# Fitting a helical minibinder to a DUF6869 protein

How does a binder cover a surface where acidic side chains, exposed backbone and greasy loops lie side by side? Polar groups give up water when buried and need new partners, while nonpolar groups need a close fit. That is the problem posed by this site on the DUF6869 domain-containing protein from Saezia sanguinis.

The target sequence: MLLISGIDPSNIGPSEISRIAKAWIERYEKINLDDEKPMILPADTNPWGDAAMFDLVNYFPGKAFLVIDEVLLQTDHEAVLCNLAAGPLESLLAKYGEAVMPQIEYRAKNSGKFRGLFSWMYQVTSDELWEQIVALVNIDR

The starting minibinder, 87 residues long: MDKKKLAAHLYRRLIRRLMERNRLNFSETAELFYDELEKFFKDFDKLLDDDDDDDDDDFSDEEILAAIDEVVDKAFDDIQKKLKKKK

All structures and outcomes here are computed, and none has been confirmed by experiment. Each variant is made from the current lead and compared with it, beginning with the starting design. Edited residues always belong to the binder.

## Helices 1 and 2 of the binder

The binder's His9 rests against the target's Ala86 and Tyr122 and hydrogen-bonds to Glu90 and the Trp120 backbone. The binder's Glu38 touches target Leu41. If we introduce His9Phe + Glu38Tyr, what happens to binding?

Predicted binding decreases sharply. Phe9 occupies the same area without either hydrogen bond, and Tyr38 lies against target Pro38 and Ile40. Losing those bonds is a plausible cost, though either edit could be responsible.

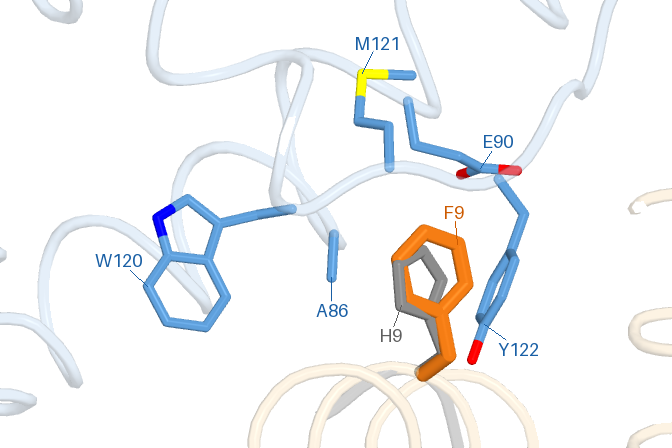
His9Phe, with the old side chain in gray, the new one in orange, and target residues including Glu90, Trp120 and Tyr122 in blue. Dashes in these pictures mark polar contacts in a single prediction; a bond that most other predictions lack is treated as absent in the text.

On helix 2, the binder's Phe41 leans on target Pro38. Does the Phe41Arg variant bind less or more avidly than the current lead?

Far less avidly, according to the prediction, which finds no reliable placement for the binder. Aromatic rings stack well against proline, and a flexible, charged arginine is probably a poor substitute.

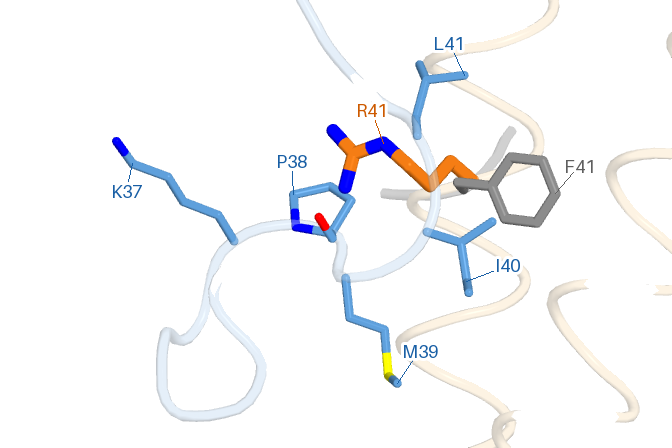
Phe41Arg, laid onto the earlier design's pose, beside target Pro38, Met39 and Ile40.

The binder's Tyr11 hydrogen-bonds to target Arg27 and touches Ile40 and Leu41, while its Phe26 covers target Asp50 and Ala51. Which way does affinity move with Tyr11Glu + Phe26Arg?

Computed affinity moves steeply downward, and the arrangement of the complex becomes uncertain. Both edits replace a ring with a charge that may be costly to bury, but we cannot separate their effects.

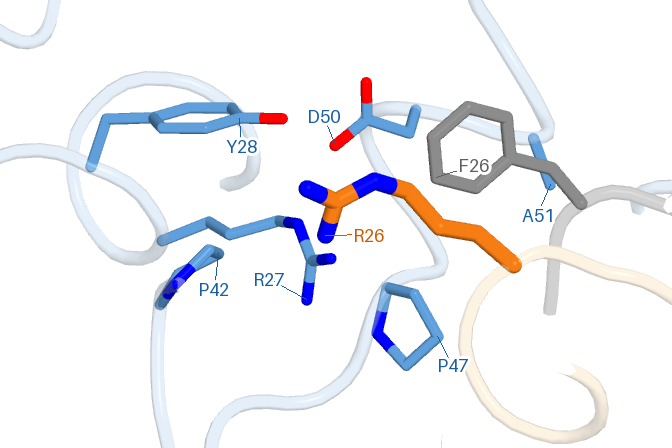
Phe26Arg, superimposed on the earlier design's pose, near target Pro47, Asp50 and Ala51.

Early in helix 1, the binder's Lys3 grazes target Met39, and its Ala7 sits against target Ile40. Would Lys3Arg + Ala7Pro help or hurt?

The pair is predicted to hurt badly, leaving no dependable contacts to inspect. Proline is the likelier culprit, since it lacks the backbone hydrogen that a helix needs, although it is not tested alone.

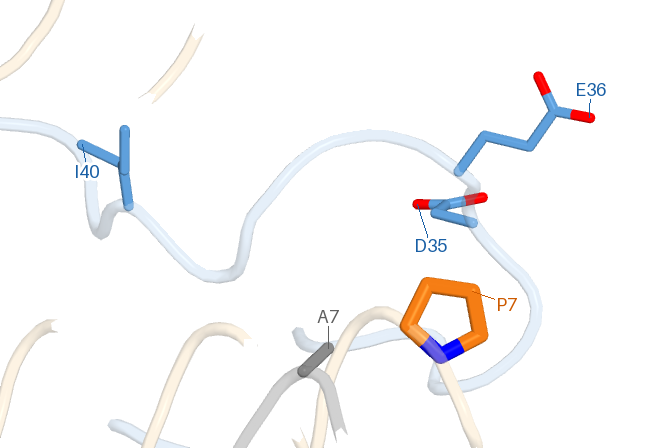
Ala7Pro with target Asp35, Glu36 and Ile40.

## Around the target's Glu90 and Tyr122

The binder's Arg13 forms a salt bridge with target Glu90, and its Ile68, on helix 3, touches target Tyr122. How does Arg13Glu + Ile68Phe alter the interaction?

The modelled interaction is greatly diminished, with no settled binding geometry. Reversing the charge would set two acids against each other, and the larger ring might add crowding. Either could explain the loss.

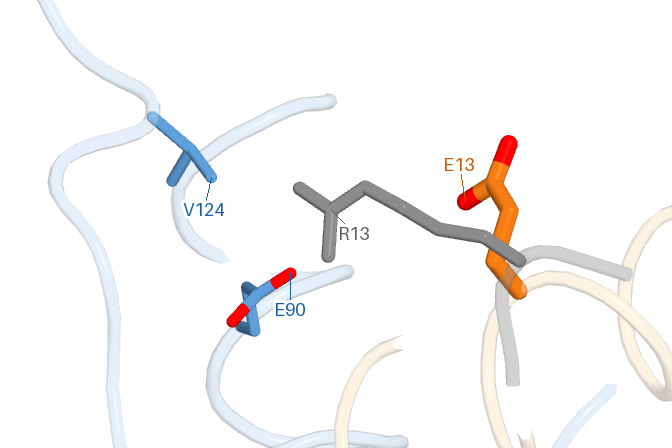
Arg13Glu near target Glu90 and Val124.

Return to the binder's His9, with its hydrogen bonds to target Glu90 and the Trp120 backbone. What is the likely effect of His9Ile alone?

A large loss in binding is expected, and the binder can no longer be placed with confidence. This time position 9 is isolated. Isoleucine, like phenylalanine, has no side-chain hydrogen bonds to offer, which suggests that nonpolar bulk is not enough here.

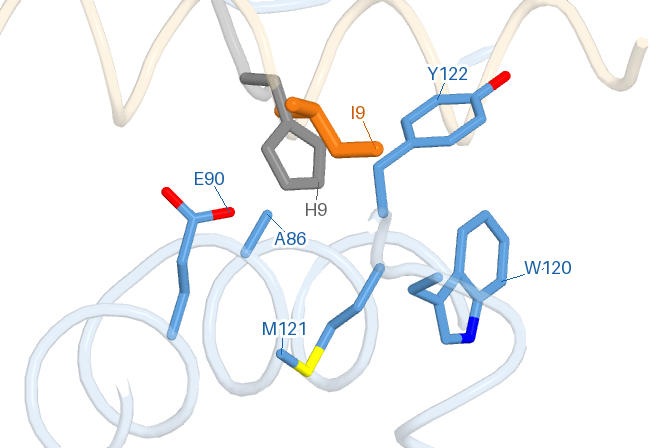
His9Ile among target Ala86, Glu90, Trp120 and Tyr122.

The binder's Lys5 runs along target Trp120, Met121 and Tyr122, hydrogen-bonding to the backbone of Ser119 and Met121. The binder's Asp61 touches target Tyr122 and Gln123 and bonds to the latter's backbone. Suppose we make Lys5Gln + Asp61Phe: what happens to binding?

It decreases greatly in the prediction, and no trustworthy complex emerges. The shorter, neutral glutamine may serve backbone carbonyls less well than lysine does, and phenylalanine cannot supply the aspartate's hydrogen bond.

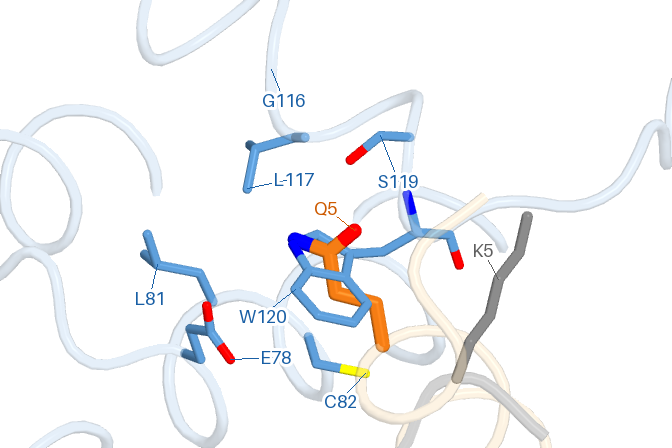
Lys5Gln, laid onto the earlier design's pose, with target Glu78, Cys82, Ser119 and Trp120.

Take the same backbone-bonding Lys5, together with the binder's Phe26 over target Asp50 and Ala51. Does Lys5Leu + Phe26Tyr bind less or more avidly?

Much less avidly, by computation, and its position on the target is unresolved. Both variants that remove Lys5 fare poorly, hinting that its charged tip matters, but each carries a second edit. The starting design remains the current lead.

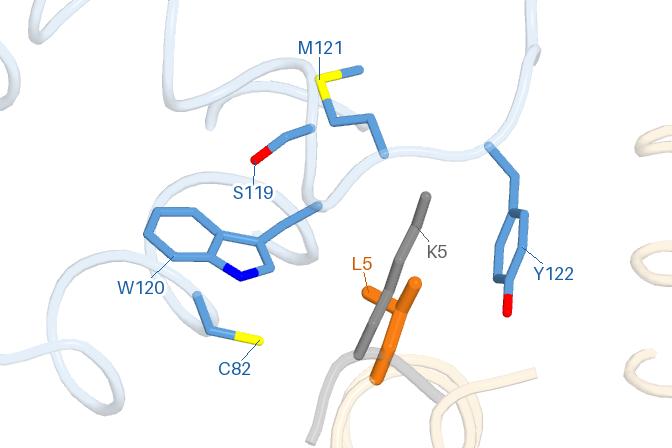
Lys5Leu beside target Ser119, Trp120, Met121 and Tyr122.

## The middle of helix 1 and its neighbours

The binder's Tyr11 bonds to target Arg27 and touches Ile40 and Leu41. Next door, the binder's Arg12 pairs with target Asp50, hydrogen-bonds to Tyr28 and lies over Ala86 and Gly87. In which direction does affinity move with Tyr11Gln + Arg12Gln?

Predicted affinity moves upward, and this variant becomes the current lead. Both glutamines hydrogen-bond to target Asn83. Gln11 also bonds to the target's Leu41 backbone, while Gln12 keeps the bond to target Tyr28 and gives up the salt bridge. The binder shifts, bringing its Ile15 and Met19 onto target Asp50 and drawing its Phe26 away. Smaller, neutral side chains may let the helix seat better, though the credit belongs to the pair.

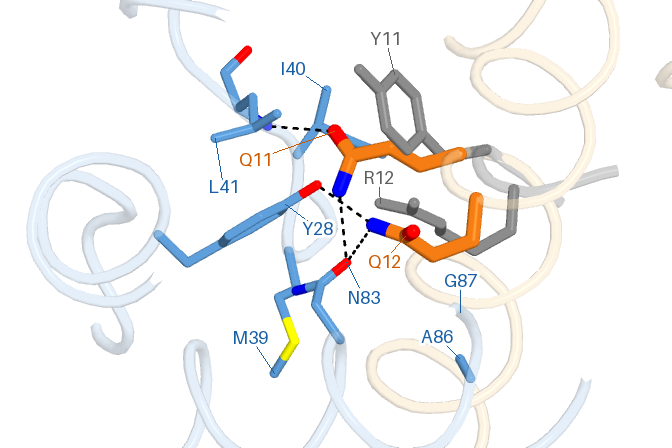
Tyr11Gln + Arg12Gln with target Tyr28, Leu41, Asn83 and Ala86.

The binder's His9 still bridges target Glu90 and the Trp120 backbone, and its Leu65 touches target Tyr122. Would His9Gln + Leu65Phe help or hurt?

It hurts predicted binding. Yet Gln9 reproduces the histidine's contacts, and Phe65 extends to target Gln123 and Val124. Elsewhere, a salt bridge between binder Glu38 and target Lys37 disappears, but the contacts offer no clear explanation.

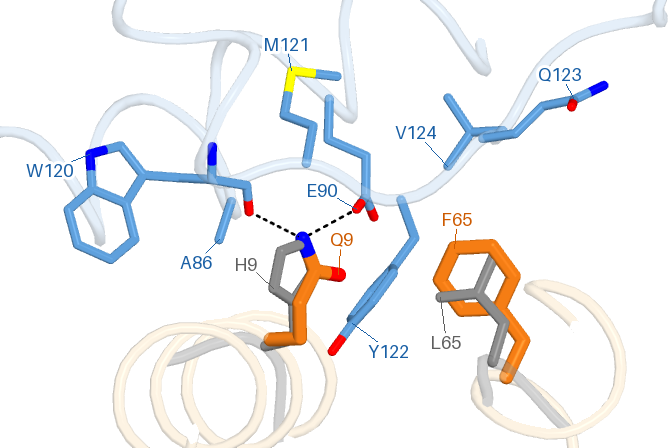
His9Gln + Leu65Phe near target Glu90, Trp120, Tyr122 and Val124.

The binder's Leu6 only brushes target Tyr122. Its Tyr34 lies along the target loop from Ile40 to Ala43, hydrogen-bonding to the Leu41 backbone. How does Leu6Phe + Tyr34Phe change the interaction?

The computed interaction is enhanced, and both edits carry forward. Phe6 remains peripheral, while Phe34 now rests against target Arg27 and Pro47. The binder's Arg23 also gains contact with target Leu2 and Ile4. Removing the hydroxyl may free the ring to find a better seat, although Phe6 could contribute too.

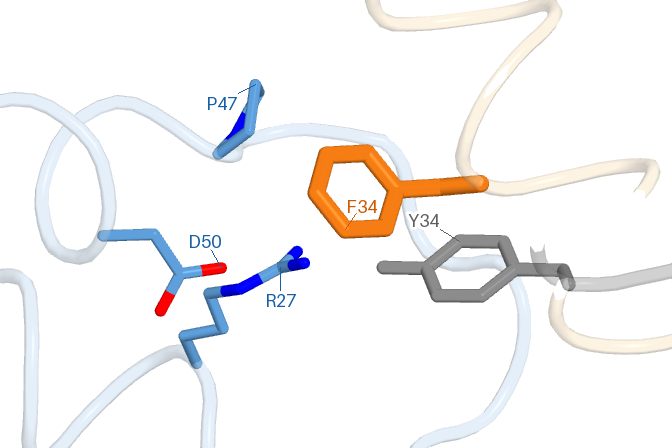
Tyr34Phe, with the old binder laid onto the new pose, beside target Arg27, Pro47 and Asp50.

The binder's Gln11 now touches target Ile40 and Leu41 and hydrogen-bonds to Asn83 and the backbone of Met39 and Leu41. What effect should we expect from Gln11Leu?

A gain in binding is predicted, making this the current lead. Leu11 gives up the hydrogen bonds and nestles against target Met39 and Leu41. A buried amide's bonds may do little more than repay the loss of water, so a compact hydrocarbon probably suits these greasy neighbours better.

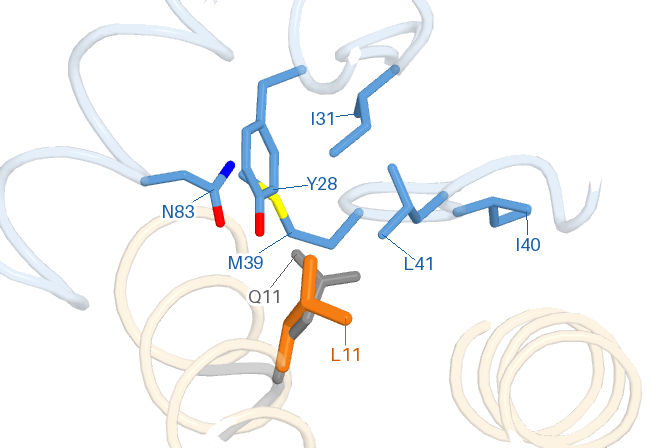
Gln11Leu among target Met39, Ile40, Leu41 and Asn83.

With Leu11 against target Met39 and Leu41, the binder's loop residue Arg23 touches target Leu2, Ile4 and Phe54 and hydrogen-bonds to Tyr59. What happens to binding if we introduce Leu11Tyr + Arg23Ala?

Modelled binding falls a long way. Tyr11 bonds to target Arg27 and touches Tyr28, Leu41 and Pro42, but Ala23 makes no lasting contact. The binder's Lys4, Ala7 and Gln12 also lose contacts. The ring may unsettle helix 1 while the alanine removes an anchor.

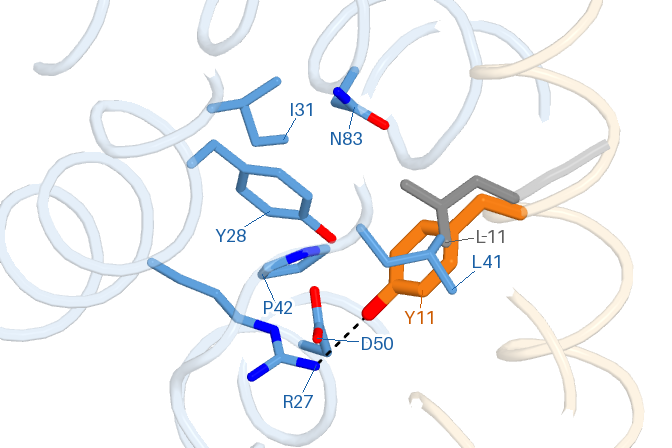
Leu11Tyr with target Arg27, Tyr28, Leu41 and Pro42.

## Along the target loop from Lys37 to Ala43

On helix 2, the binder's Glu38 touches target Pro42 and Ala43 and hydrogen-bonds to the Ala43 backbone. Its Asp45 meets target Lys37. Does Glu38Asp + Asp45Glu bind less or more avidly than the current lead?

Less avidly, the prediction says. Glu45 keeps target Lys37 and adds Pro38, but Asp38 only skims target Ile40 and Leu41. The charges are unchanged, so reach is a likely issue: aspartate may be too short for the backbone bond.

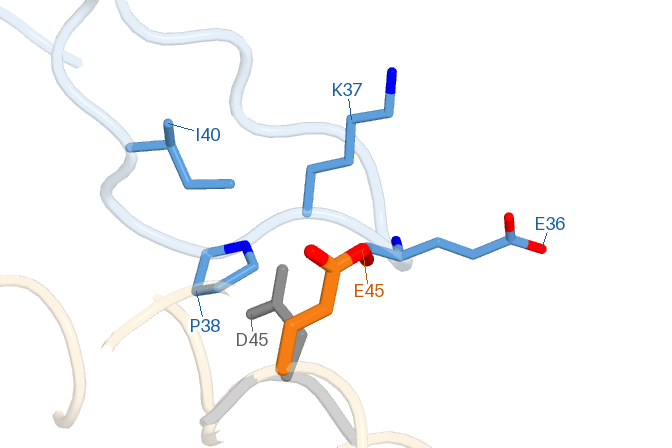
Asp45Glu beside target Glu36, Lys37 and Pro38.

The binder's Ala8 and Leu11 both touch target Met39, and Leu11 also meets target Leu41. Where does affinity go with Ala8Ile + Leu11Gln?

Computed affinity goes down. Ile8 reaches target Met39, Cys82, Asn83 and Trp120, and Gln11 regains bonds to target Asn83 and the Leu41 backbone. However, the binder's Phe41 loses target Met39 and Ile40. Undoing the leucine edit could account for the decline, so the effect of Ile8 remains open.

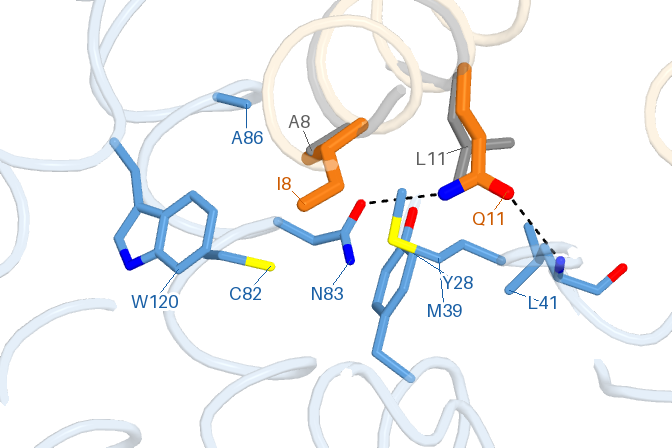
Ala8Ile + Leu11Gln with target Met39, Leu41, Cys82 and Asn83.

Consider the binder's Ala8 against target Met39 again, along with its Phe34 against target Arg27, Ala43 and Pro47. Would Ala8Lys + Phe34Met help or hurt?

It is predicted to hurt. Lys8 touches target Cys82 without finding a salt bridge, Met34 makes only glancing contacts, and the binder's Glu38 loses its backbone bond. An unpaired charge and the loss of a rigid ring are both plausible costs.

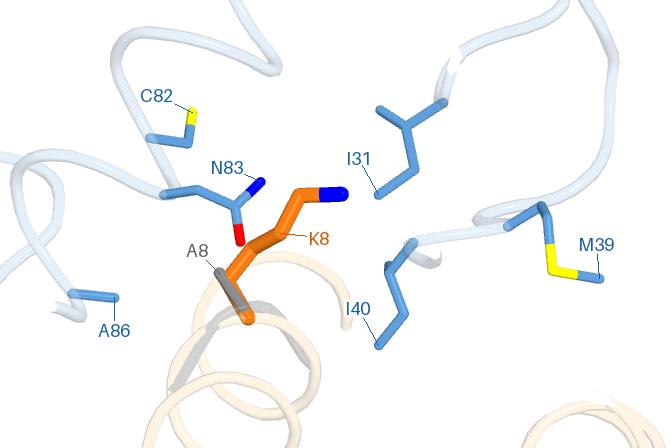
Ala8Lys near target Met39, Cys82 and Asn83.

## The interface as a whole

The best design overall carries Leu6Phe + Tyr11Leu + Arg12Gln + Tyr34Phe. Its interface is modelled with confidence, and it is predicted to bind far better than the starting design.

Its sequence: MDKKKFAAHLLQRLIRRLMERNRLNFSETAELFFDELEKFFKDFDKLLDDDDDDDDDDFSDEEILAAIDEVVDKAFDDIQKKLKKKK

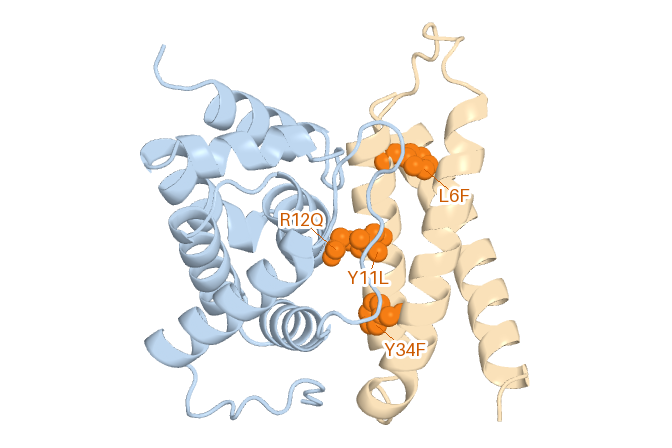
The final complex, with the target in pale blue, the binder in pale orange, and side chains that differ from the start as orange spheres.

So what does this target want? Along binder helix 1, the predictions favor lysine at position 5 for the target's Ser119 and Met121 backbone, and histidine at 9 with arginines at 13 and 16 around target Glu90. They favor a compact hydrophobe at 11 against target Met39 and Leu41, beside a neutral amide at 12 that bonds to target Tyr28 and Asn83.

Around that core, the favored binder keeps Arg23 by target Leu2, Ile4 and Phe54, Phe34 by target Arg27 and Pro47, Glu38 within reach of the target's Ala43 backbone, and Phe41 on the greasy loop. Its helix 3 covers target Tyr122. Single edits support the binder's His9, Leu11 and Phe41, while the other preferences rest on paired edits or modelled contacts alone.

The predictions argue against a purely nonpolar residue at 9, charges in place of interface rings, an acid facing target Glu90, and proline within helix 1. They favor matching each side chain to its neighbours over simply adding hydrogen bonds or bulk.